The starting design is an 89-residue minibinder that rests its third and fourth helices against the strands and loops of MocE, a bacterial protein.

Target sequence: MSSNWVEVCAAEEIDEEDVVRFDHEGRTFAVYRSPDDEYFATDGLCTHEQIHLADGLVMGDIIECPKHNGRFNYKTGQARGAPVCVNLRTYPVKVEAGSVFIGLS

Starting binder: QSRNFPIDEAILNAESELEFMRAAFKQARYMLKQRASNEDIIAFAKALKKIRPEMREVIRDLAEVMISNDLEALEQLEEDILEELARRQ

Predicted structure:
């Protein structure tokens, strides 16, 4: 079964320990580069509010929502306690020929 | 883009890690005394990381202390970091 791989951006366009917004066909995503140069993706909106996680701060393996101190592990999608309690959906990511791709189905 | 707290020129013009962090802590204290929001603090931290990405771990510690809104913790972190940076010169 083949994945629907969509190109996000050049891998170098995402700084280490940072996050970018990616919009595709009416959906929005957050795409992360870890301190160890691994790439991850989640839904773009925080599950607590309609706030985009790309406006937040990456700290290690955590993305902190810009509002209400909501924290998620962006590698697993796990909500890290109150006030957030609903996990983020995650998506497969690959890097090929210097570009980041997100796997959508 | 925090509308209320543009990066101080002392940070932009810093020629060393010590100068950079000295200026960053000065602006951090000002921001907390002015009741900067978490959004402002996050924008500040992101801008610092863009200027000196090699200092991302220290900037992360700074951001966490700022978000906790604890001026005493900020002063303690400042002392620890500036002493360490001065030692490495």
């Amino acid at each position: 079964m083949s994945s629907n791989w969509v190109e996000v951006c050049a891998a170098e366009e995402i700084d280490e320990e940072d996050v970018v917004r990616f919009d595709h066909e009416g959906r929005t995503f957050a795409v992360y580069r870890s301190p160890d140069d691994e790439y991850f993706a989640t839904d773009g909106l925080c599950t607590h509010e309609q706030i985009h996680l790309a406006d937040g701060l990456v700290m290690g393996d955590i993305i902190e929502c810009p509002k209400h101190n909501g924290r998620f592990n962006y590698k697993t999608g796990q909500a890290r306690g109150a006030p957030v309690c609903v996990n983020l959906r995650t998506y497969p990511v690959k890097v090929e020929a210097g570009s980041v791709f997100i796997g959508l189905s | 883009q925090s509308r209320n707290f543009p990066i101080d020129e002392a940070i932009l013009n810093a020629e060393s890690e010590l100068e950079f962090m000295r200026a960053a802590f000065k602006q951090a204290r000002y921001m907390l005394k002015q009741r900067a929001s978490n959004e402002d603090i996050i924008a500040f931290a992101k801008a610092l990381k863009k200027i000196r990405p090699e200092m991302r771990e220290v900037i992360r510690d700074l951001a966490e202390v700022m978000i906790s809104n604890d001026l005493e913790a900020l002063e303690q972190l400042e002392e620890d970091i500036l002493e360490e940076l001065a030692r490495r010169q």

From helix 3, the binder's Ile42 packs against the target's Gly56, Leu57 and Pro66, and Ala45 also meets Leu57. Lys46 and Lys49 hydrogen-bond to the target's backbone. From helix 4, Arg56 and Arg60 form salt bridges with a pair of target glutamates, Glu16 and Glu17. All structures and binding effects described here are computed predictions, not measurements.

Each step alters the best design so far, called the reference. Substituted residues always belong to the binder, and the partners they touch belong to the target.

The first step changes lysine 50 to glutamine and isoleucine 67 to valine. The old residues only graze the target's Asp15 and Glu64, respectively. The binder with these substitutions is predicted to underperform the reference. It has no reliable pose, and such faint original contacts explain little, though losing a positive charge near Asp15 may matter.

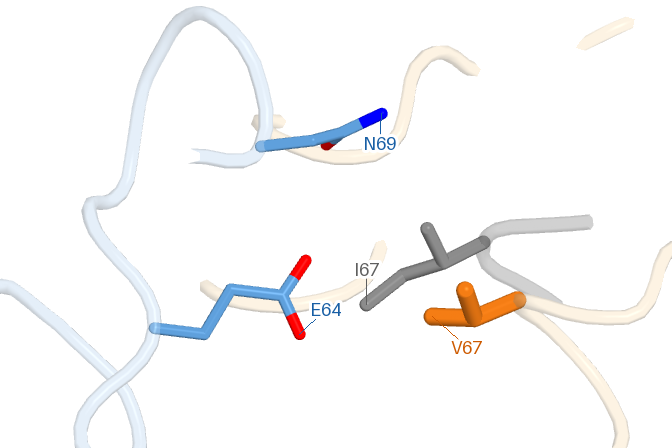
Isoleucine 67 to valine near target Glu64 and Asn69, with the old side chain gray, the new one orange and target residues blue. These views use one predicted model apiece and draw its polar contacts as dashes; the description keeps to bonds found in a majority of the models.

Next come lysine 46 to asparagine and lysine 49 to tryptophan. Lys46 hydrogen-bonds to the backbone of Ala54 and Gly56, and Lys49 to that of Glu17. This yields a binder expected to grip the target less firmly than the reference. Its placement is uncertain. Asparagine may be too short, and tryptophan too bulky, to reproduce those bonds.

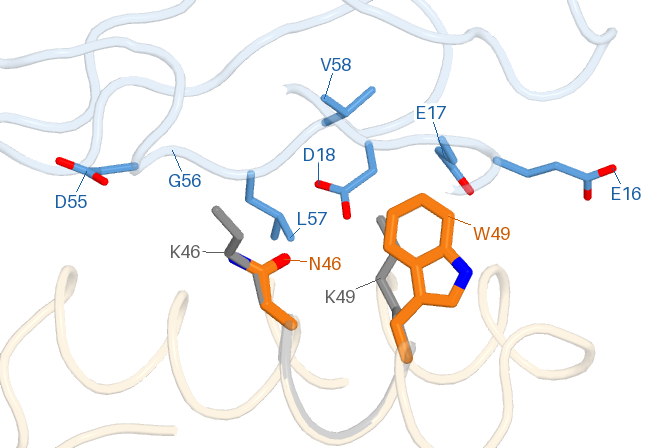
Lysine 46 to asparagine and lysine 49 to tryptophan, overlaid on the earlier pose, with target Glu17, Asp18 and Gly56.

The third step combines glutamate 39 to asparagine, alanine 45 to glutamate, arginine 56 to histidine and isoleucine 67 to arginine. Ala45 touches Leu57 and Arg56 pairs with Glu16 and Glu17, while the other two lie at the fringe. This form is predicted to grip less tightly, and no clear pose emerges. A carboxylate against hydrophobic Leu57 is one plausible cost.

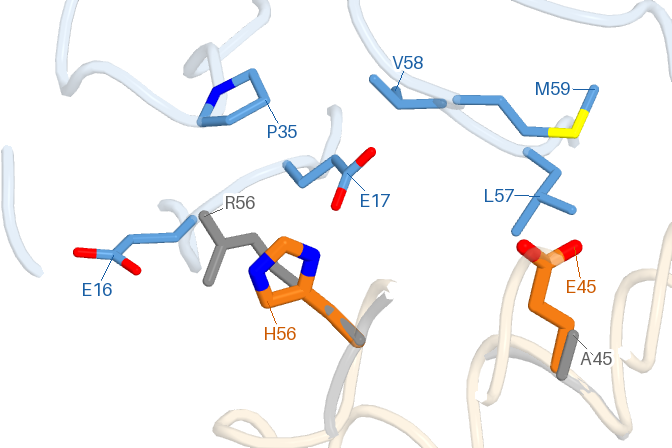
Arginine 56 to histidine and alanine 45 to glutamate, overlaid on the earlier pose, with target Glu16, Glu17 and Leu57.

Lysine 46 to glycine is then paired with arginine 60 to lysine. Lys46 supplies backbone hydrogen bonds, and Arg60 pairs with Glu17 while lying against Met59. The binder is predicted to underperform the reference and cannot be placed with confidence. Glycine gives up the side chain and tends to loosen helices, while lysine keeps arginine's charge without its broad hydrogen-bonding head.

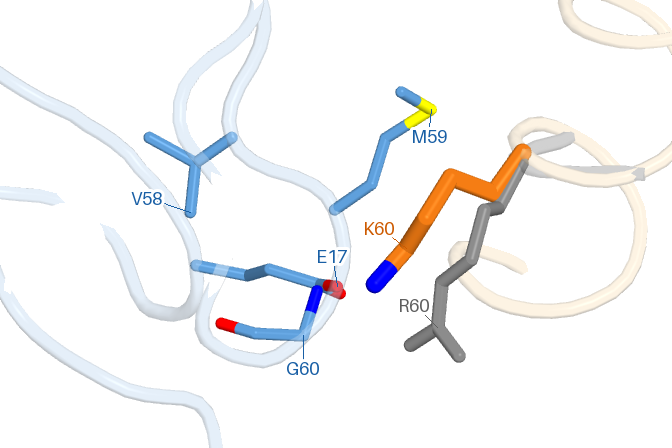
Arginine 60 to lysine, overlaid on the earlier pose, with target Glu17, Met59 and Gly60.

The fifth step changes alanine 45 to isoleucine, beside Leu57, and arginine 56 to leucine, at the salt bridges with Glu16 and Glu17. This yields a binder predicted to grip far more firmly, and it becomes the reference. Ile45 packs on Leu57 and Leu56 on Glu16. Elsewhere, the binder's Lys49 gains a salt bridge to Glu17, its Arg60 reaches Gly60, and its Glu64 pairs with Arg71. Fuller hydrophobic cover of Leu57 may seat the helices better, though neither substitution is tested alone.

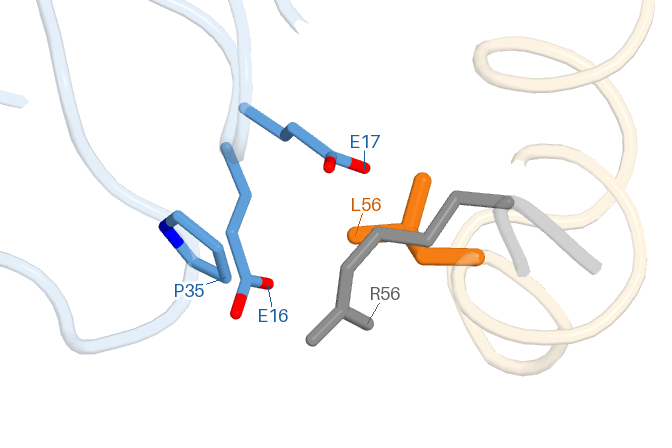
Arginine 56 to leucine, with target Glu16, Glu17 and Pro35.

On this background come lysine 50 to tyrosine and arginine 60 to glutamine. Lys50 sits loosely by Asp15, and Arg60 contacts Glu17, Met59 and Gly60. This form is expected to grip much less tightly. There is no dependable pose, but removing two positive charges facing acidic residues is a likely cause.

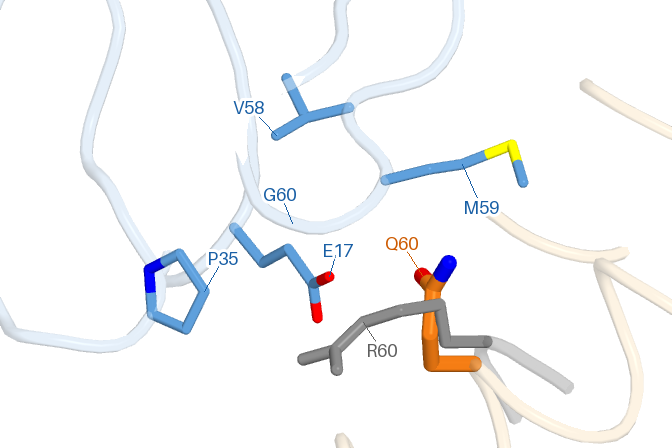
Arginine 60 to glutamine, with target Glu17, Met59 and Gly60.

The seventh step makes four substitutions: isoleucine 42 to asparagine, lysine 46 to glutamine, leucine 56 to asparagine and arginine 60 to tyrosine. The old residues cover the Leu57 patch, the nearby backbone, Glu16 and Glu17. The binder is predicted to fall far short of the reference, and its position is unresolved. Hydrophobic packing and positive charge are stripped together, so the cause cannot be narrowed down.

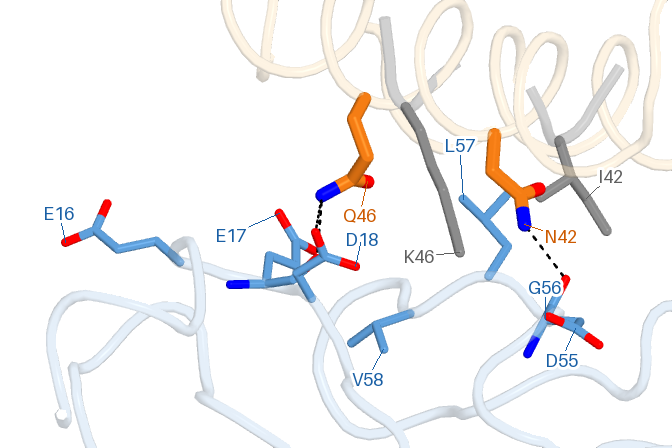
Lysine 46 to glutamine and isoleucine 42 to asparagine, with target Asp18, Gly56 and Leu57.

Lysine 50 to histidine and arginine 60 to tyrosine revisit the positions facing Asp15 and Glu17. The result is a binder expected to grip far less firmly than the reference, again without a trustworthy pose. Tyrosine could in principle pack on Met59, but neither ring is likely to carry the charge these acidic partners favor.

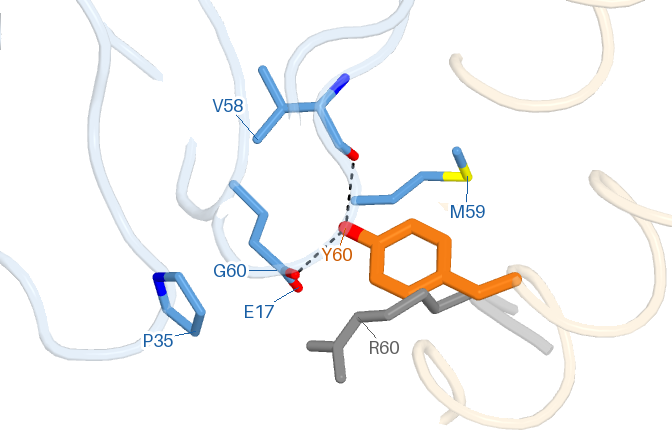
Arginine 60 to tyrosine, with target Glu17, Met59 and Gly60.

The ninth step changes lysine 49 to leucine and lysine 50 to arginine. Lys49 now pairs with Glu17 and hydrogen-bonds to the backbone of Glu17 and Val58, whereas Lys50 just brushes Asp15. This form is predicted to grip much less tightly and finds no settled placement. Position 50 stays positive, so suspicion falls on leucine, whose side chain can make none of those polar bonds.

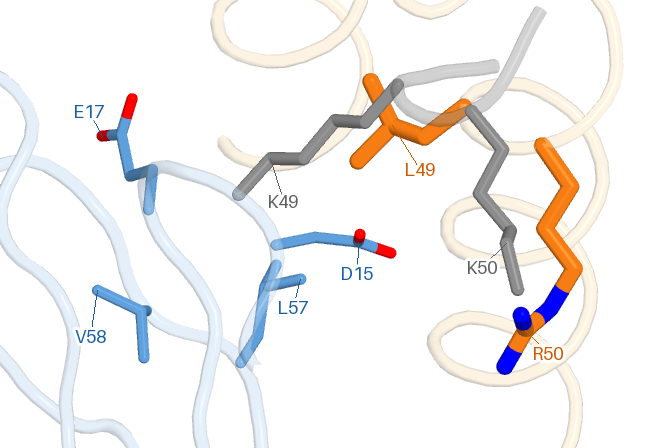
Lysine 49 to leucine and lysine 50 to arginine, with target Asp15, Glu17 and Val58.

Next are leucine 56 to asparagine, at the contact with Glu16, and arginine 60 to histidine, at the contact with Glu17, Met59 and Gly60. The binder is predicted to underperform the reference by a wide margin. Asn56 hydrogen-bonds to Glu17 and His60 still touches Met59, but the salt bridge from position 60 is gone. The binder's Asn38, Lys46 and Ile67 also lose contacts with Asn69, Ala54 and Met59, respectively. A neutral hydrogen bond seems a poor exchange for the charged one.

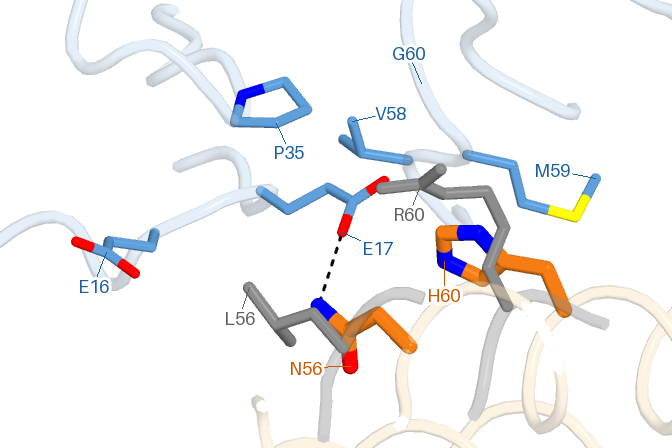
Arginine 60 to histidine and leucine 56 to asparagine, with target Glu16, Glu17 and Met59.

The eleventh step changes lysine 49 to arginine, at the bonds to Glu17 and Val58, and isoleucine 67 to valine, against the target's Met59 and Glu64. This yields a binder predicted to grip more firmly, and both substitutions are carried forward. The new residues keep the same partners, while the binder's Arg60 gains packing on Glu17 and its Ala63 on Met59. Arginine may bridge side chain and backbone more easily, or the smaller valine may let helix 4 settle closer.

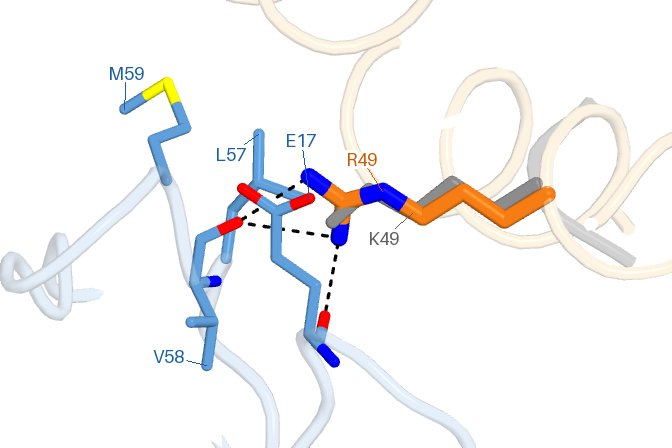
Lysine 49 to arginine, with target Glu17, Val58 and Met59.

The next step combines isoleucine 45 to threonine, arginine 49 to lysine, leucine 56 to valine and glutamate 64 to arginine. These positions meet Leu57, Glu17, Glu16 and Arg71, respectively. This form is expected to grip far less tightly, with no credible pose. Lysine served at 49 before, so likelier causes are a polar threonine against Leu57 and repulsion between the new arginine and the target's Arg71.

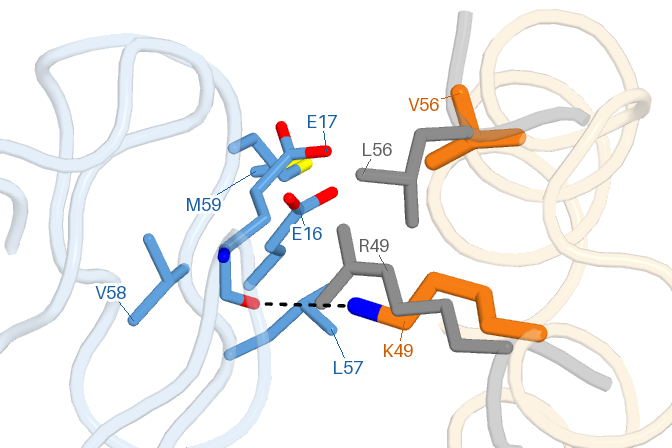
Arginine 49 to lysine and leucine 56 to valine, with target Glu16, Glu17 and Val58.

The thirteenth step changes glutamate 39 to aspartate and isoleucine 45 to leucine. Glu39 now forms a salt bridge with the target's Lys67, and Ile45 lies on Leu57. The binder is predicted to underperform the reference. Both contacts survive, so they do not explain the drop. Side-chain reach or shape may matter even when the chemistry is conserved.

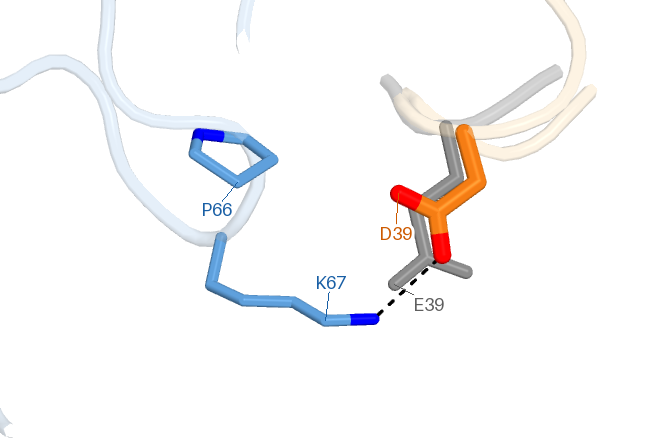
Glutamate 39 to aspartate, with target Pro66 and Lys67.

Lysine 46 to glutamate is then combined with glutamate 64 to glycine. In this reference Lys46 pairs with Asp18 and bonds to the Gly56 backbone, while the binder's Glu64 touches Met59 and pairs with Arg71. The resulting binder is predicted to grip far less firmly and lacks a convincing pose. Both salt bridges become impossible, and the new glutamate probably repels Asp18.

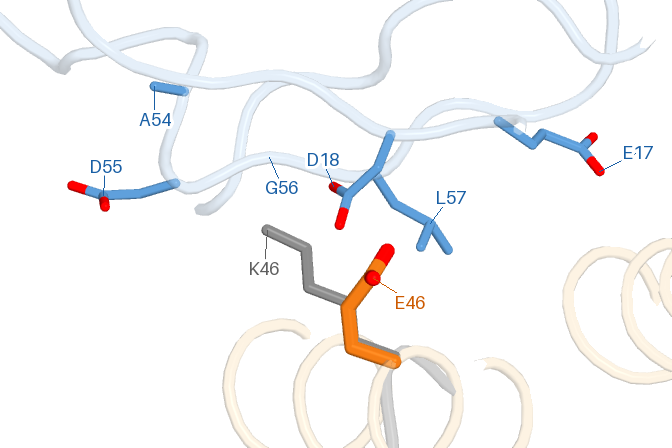
Lysine 46 to glutamate, overlaid on the earlier pose, with target Asp18, Asp55 and Gly56.

The fifteenth step changes asparagine 38 to phenylalanine and leucine 56 to arginine. Asn38 hydrogen-bonds to Asn69, and Leu56 rests on Glu16. This form is predicted to grip about as tightly as the reference, which stays in place. Phe38 packs on the target's Glu64, Cys65 and Pro66, and Arg56 restores the salt bridges to Glu16 and Glu17. Gains may be offset by losses, since the binder's Ile42 leaves Pro66, its Lys46 releases Gly56, and its Arg60 stops packing on Glu17.

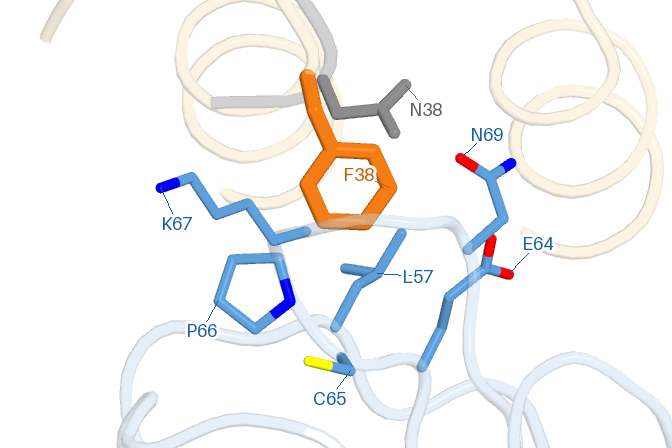
Asparagine 38 to phenylalanine, with target Glu64, Cys65, Pro66 and Asn69.

Asparagine 38 to phenylalanine and leucine 56 to arginine are tried again, now with isoleucine 42 to valine and lysine 46 to arginine. Ile42 covers Gly56, Leu57 and Pro66, and Lys46 engages Asp18 and Gly56. This binder is predicted to outbind the reference and replaces it. Phe38 now spreads over the target's Gly56, Leu57, Glu64 and Pro66, while Val42 touches only Leu57. Arg46 keeps the Asp18 salt bridge, and Arg56 pairs with Glu16 and Glu17. Comparison with the previous step points to the added substitutions, though not to either alone. Plausibly, valine makes room for the ring.

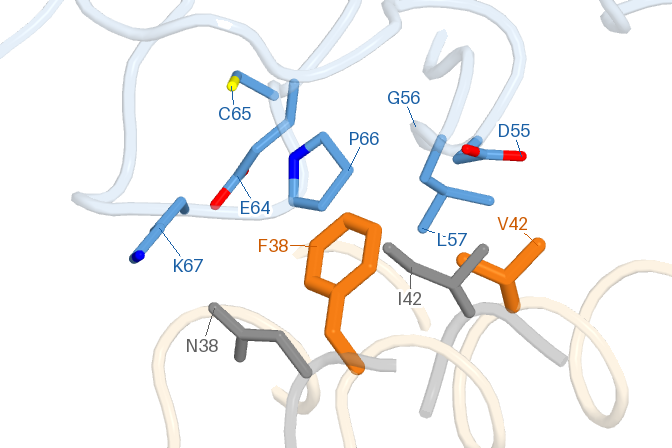
Asparagine 38 to phenylalanine and isoleucine 42 to valine, with target Gly56, Leu57, Glu64 and Pro66.

The seventeenth step changes alanine 63 to serine, against Met59, and serine 68 to asparagine, at the margin near Arg71. This yields a binder expected to grip about as firmly as the reference, and neither substitution is kept. The contacts are essentially unchanged, suggesting that these sites tolerate modest polar replacements.

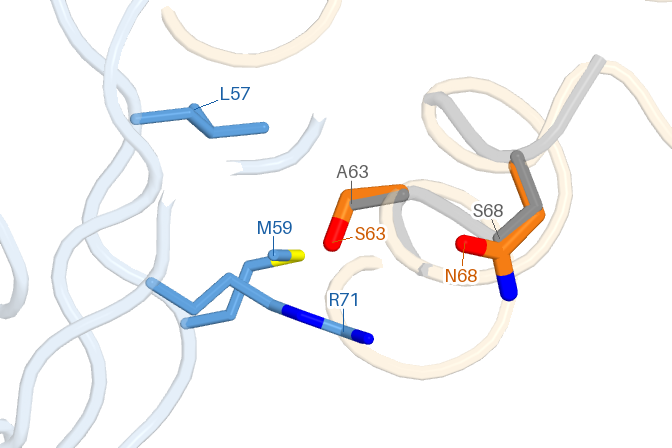
Alanine 63 to serine and serine 68 to asparagine, with target Leu57, Met59 and Arg71.

The best design overall is the one from the sixteenth step. It has a confidently modelled interface and is predicted to bind far better than the start, from which it differs by Phe38, Val42, Ile45, Arg46, Arg49 and Val67.

Final binder: QSRNFPIDEAILNAESELEFMRAAFKQARYMLKQRASFEDIVAFIRALRKIRPEMREVIRDLAEVMVSNDLEALEQLEEDILEELARRQ

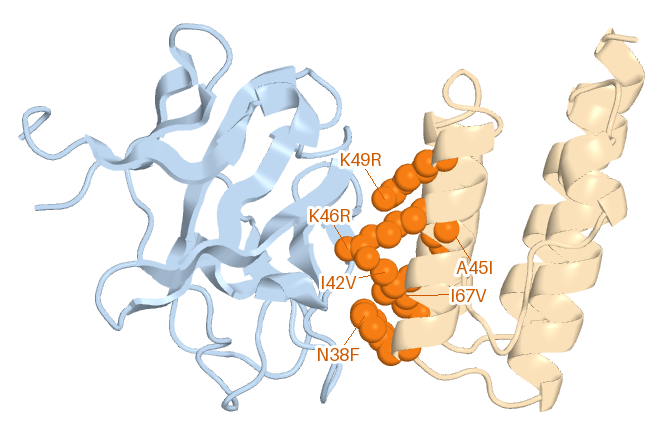
The whole final complex, with the target pale blue, the binder pale orange and side chains that differ from the start as orange spheres.

For MocE, the predictions favor hydrophobic packing flanked by positive charge, although every step mixes substitutions and single-position preferences remain inferences. The target's Leu57 and its neighbors suit a fitted cluster on the binder: an aromatic ring at 38, a compact valine at 42 and isoleucine at 45. The target's Met59 suits small side chains at 63 and 67, along with the stems of the binder's Arg60 and Glu64, the latter also pairing with the target's Arg71.

The target's acidic stretch from Asp15 to Asp18 favors long, positive side chains. Arginines at binder positions 49 and 60 converge on Glu17, Arg46 meets Asp18, and Lys50 forms a salt bridge with Asp15 in the final model. Position 56 is more accommodating, with either leucine or arginine appearing in improved designs. The predictions argue against neutral or acidic residues at 46, 49 and 50, replacing Arg60, putting polar groups against the target's Leu57, and removing or reversing the binder's negative charge at 64.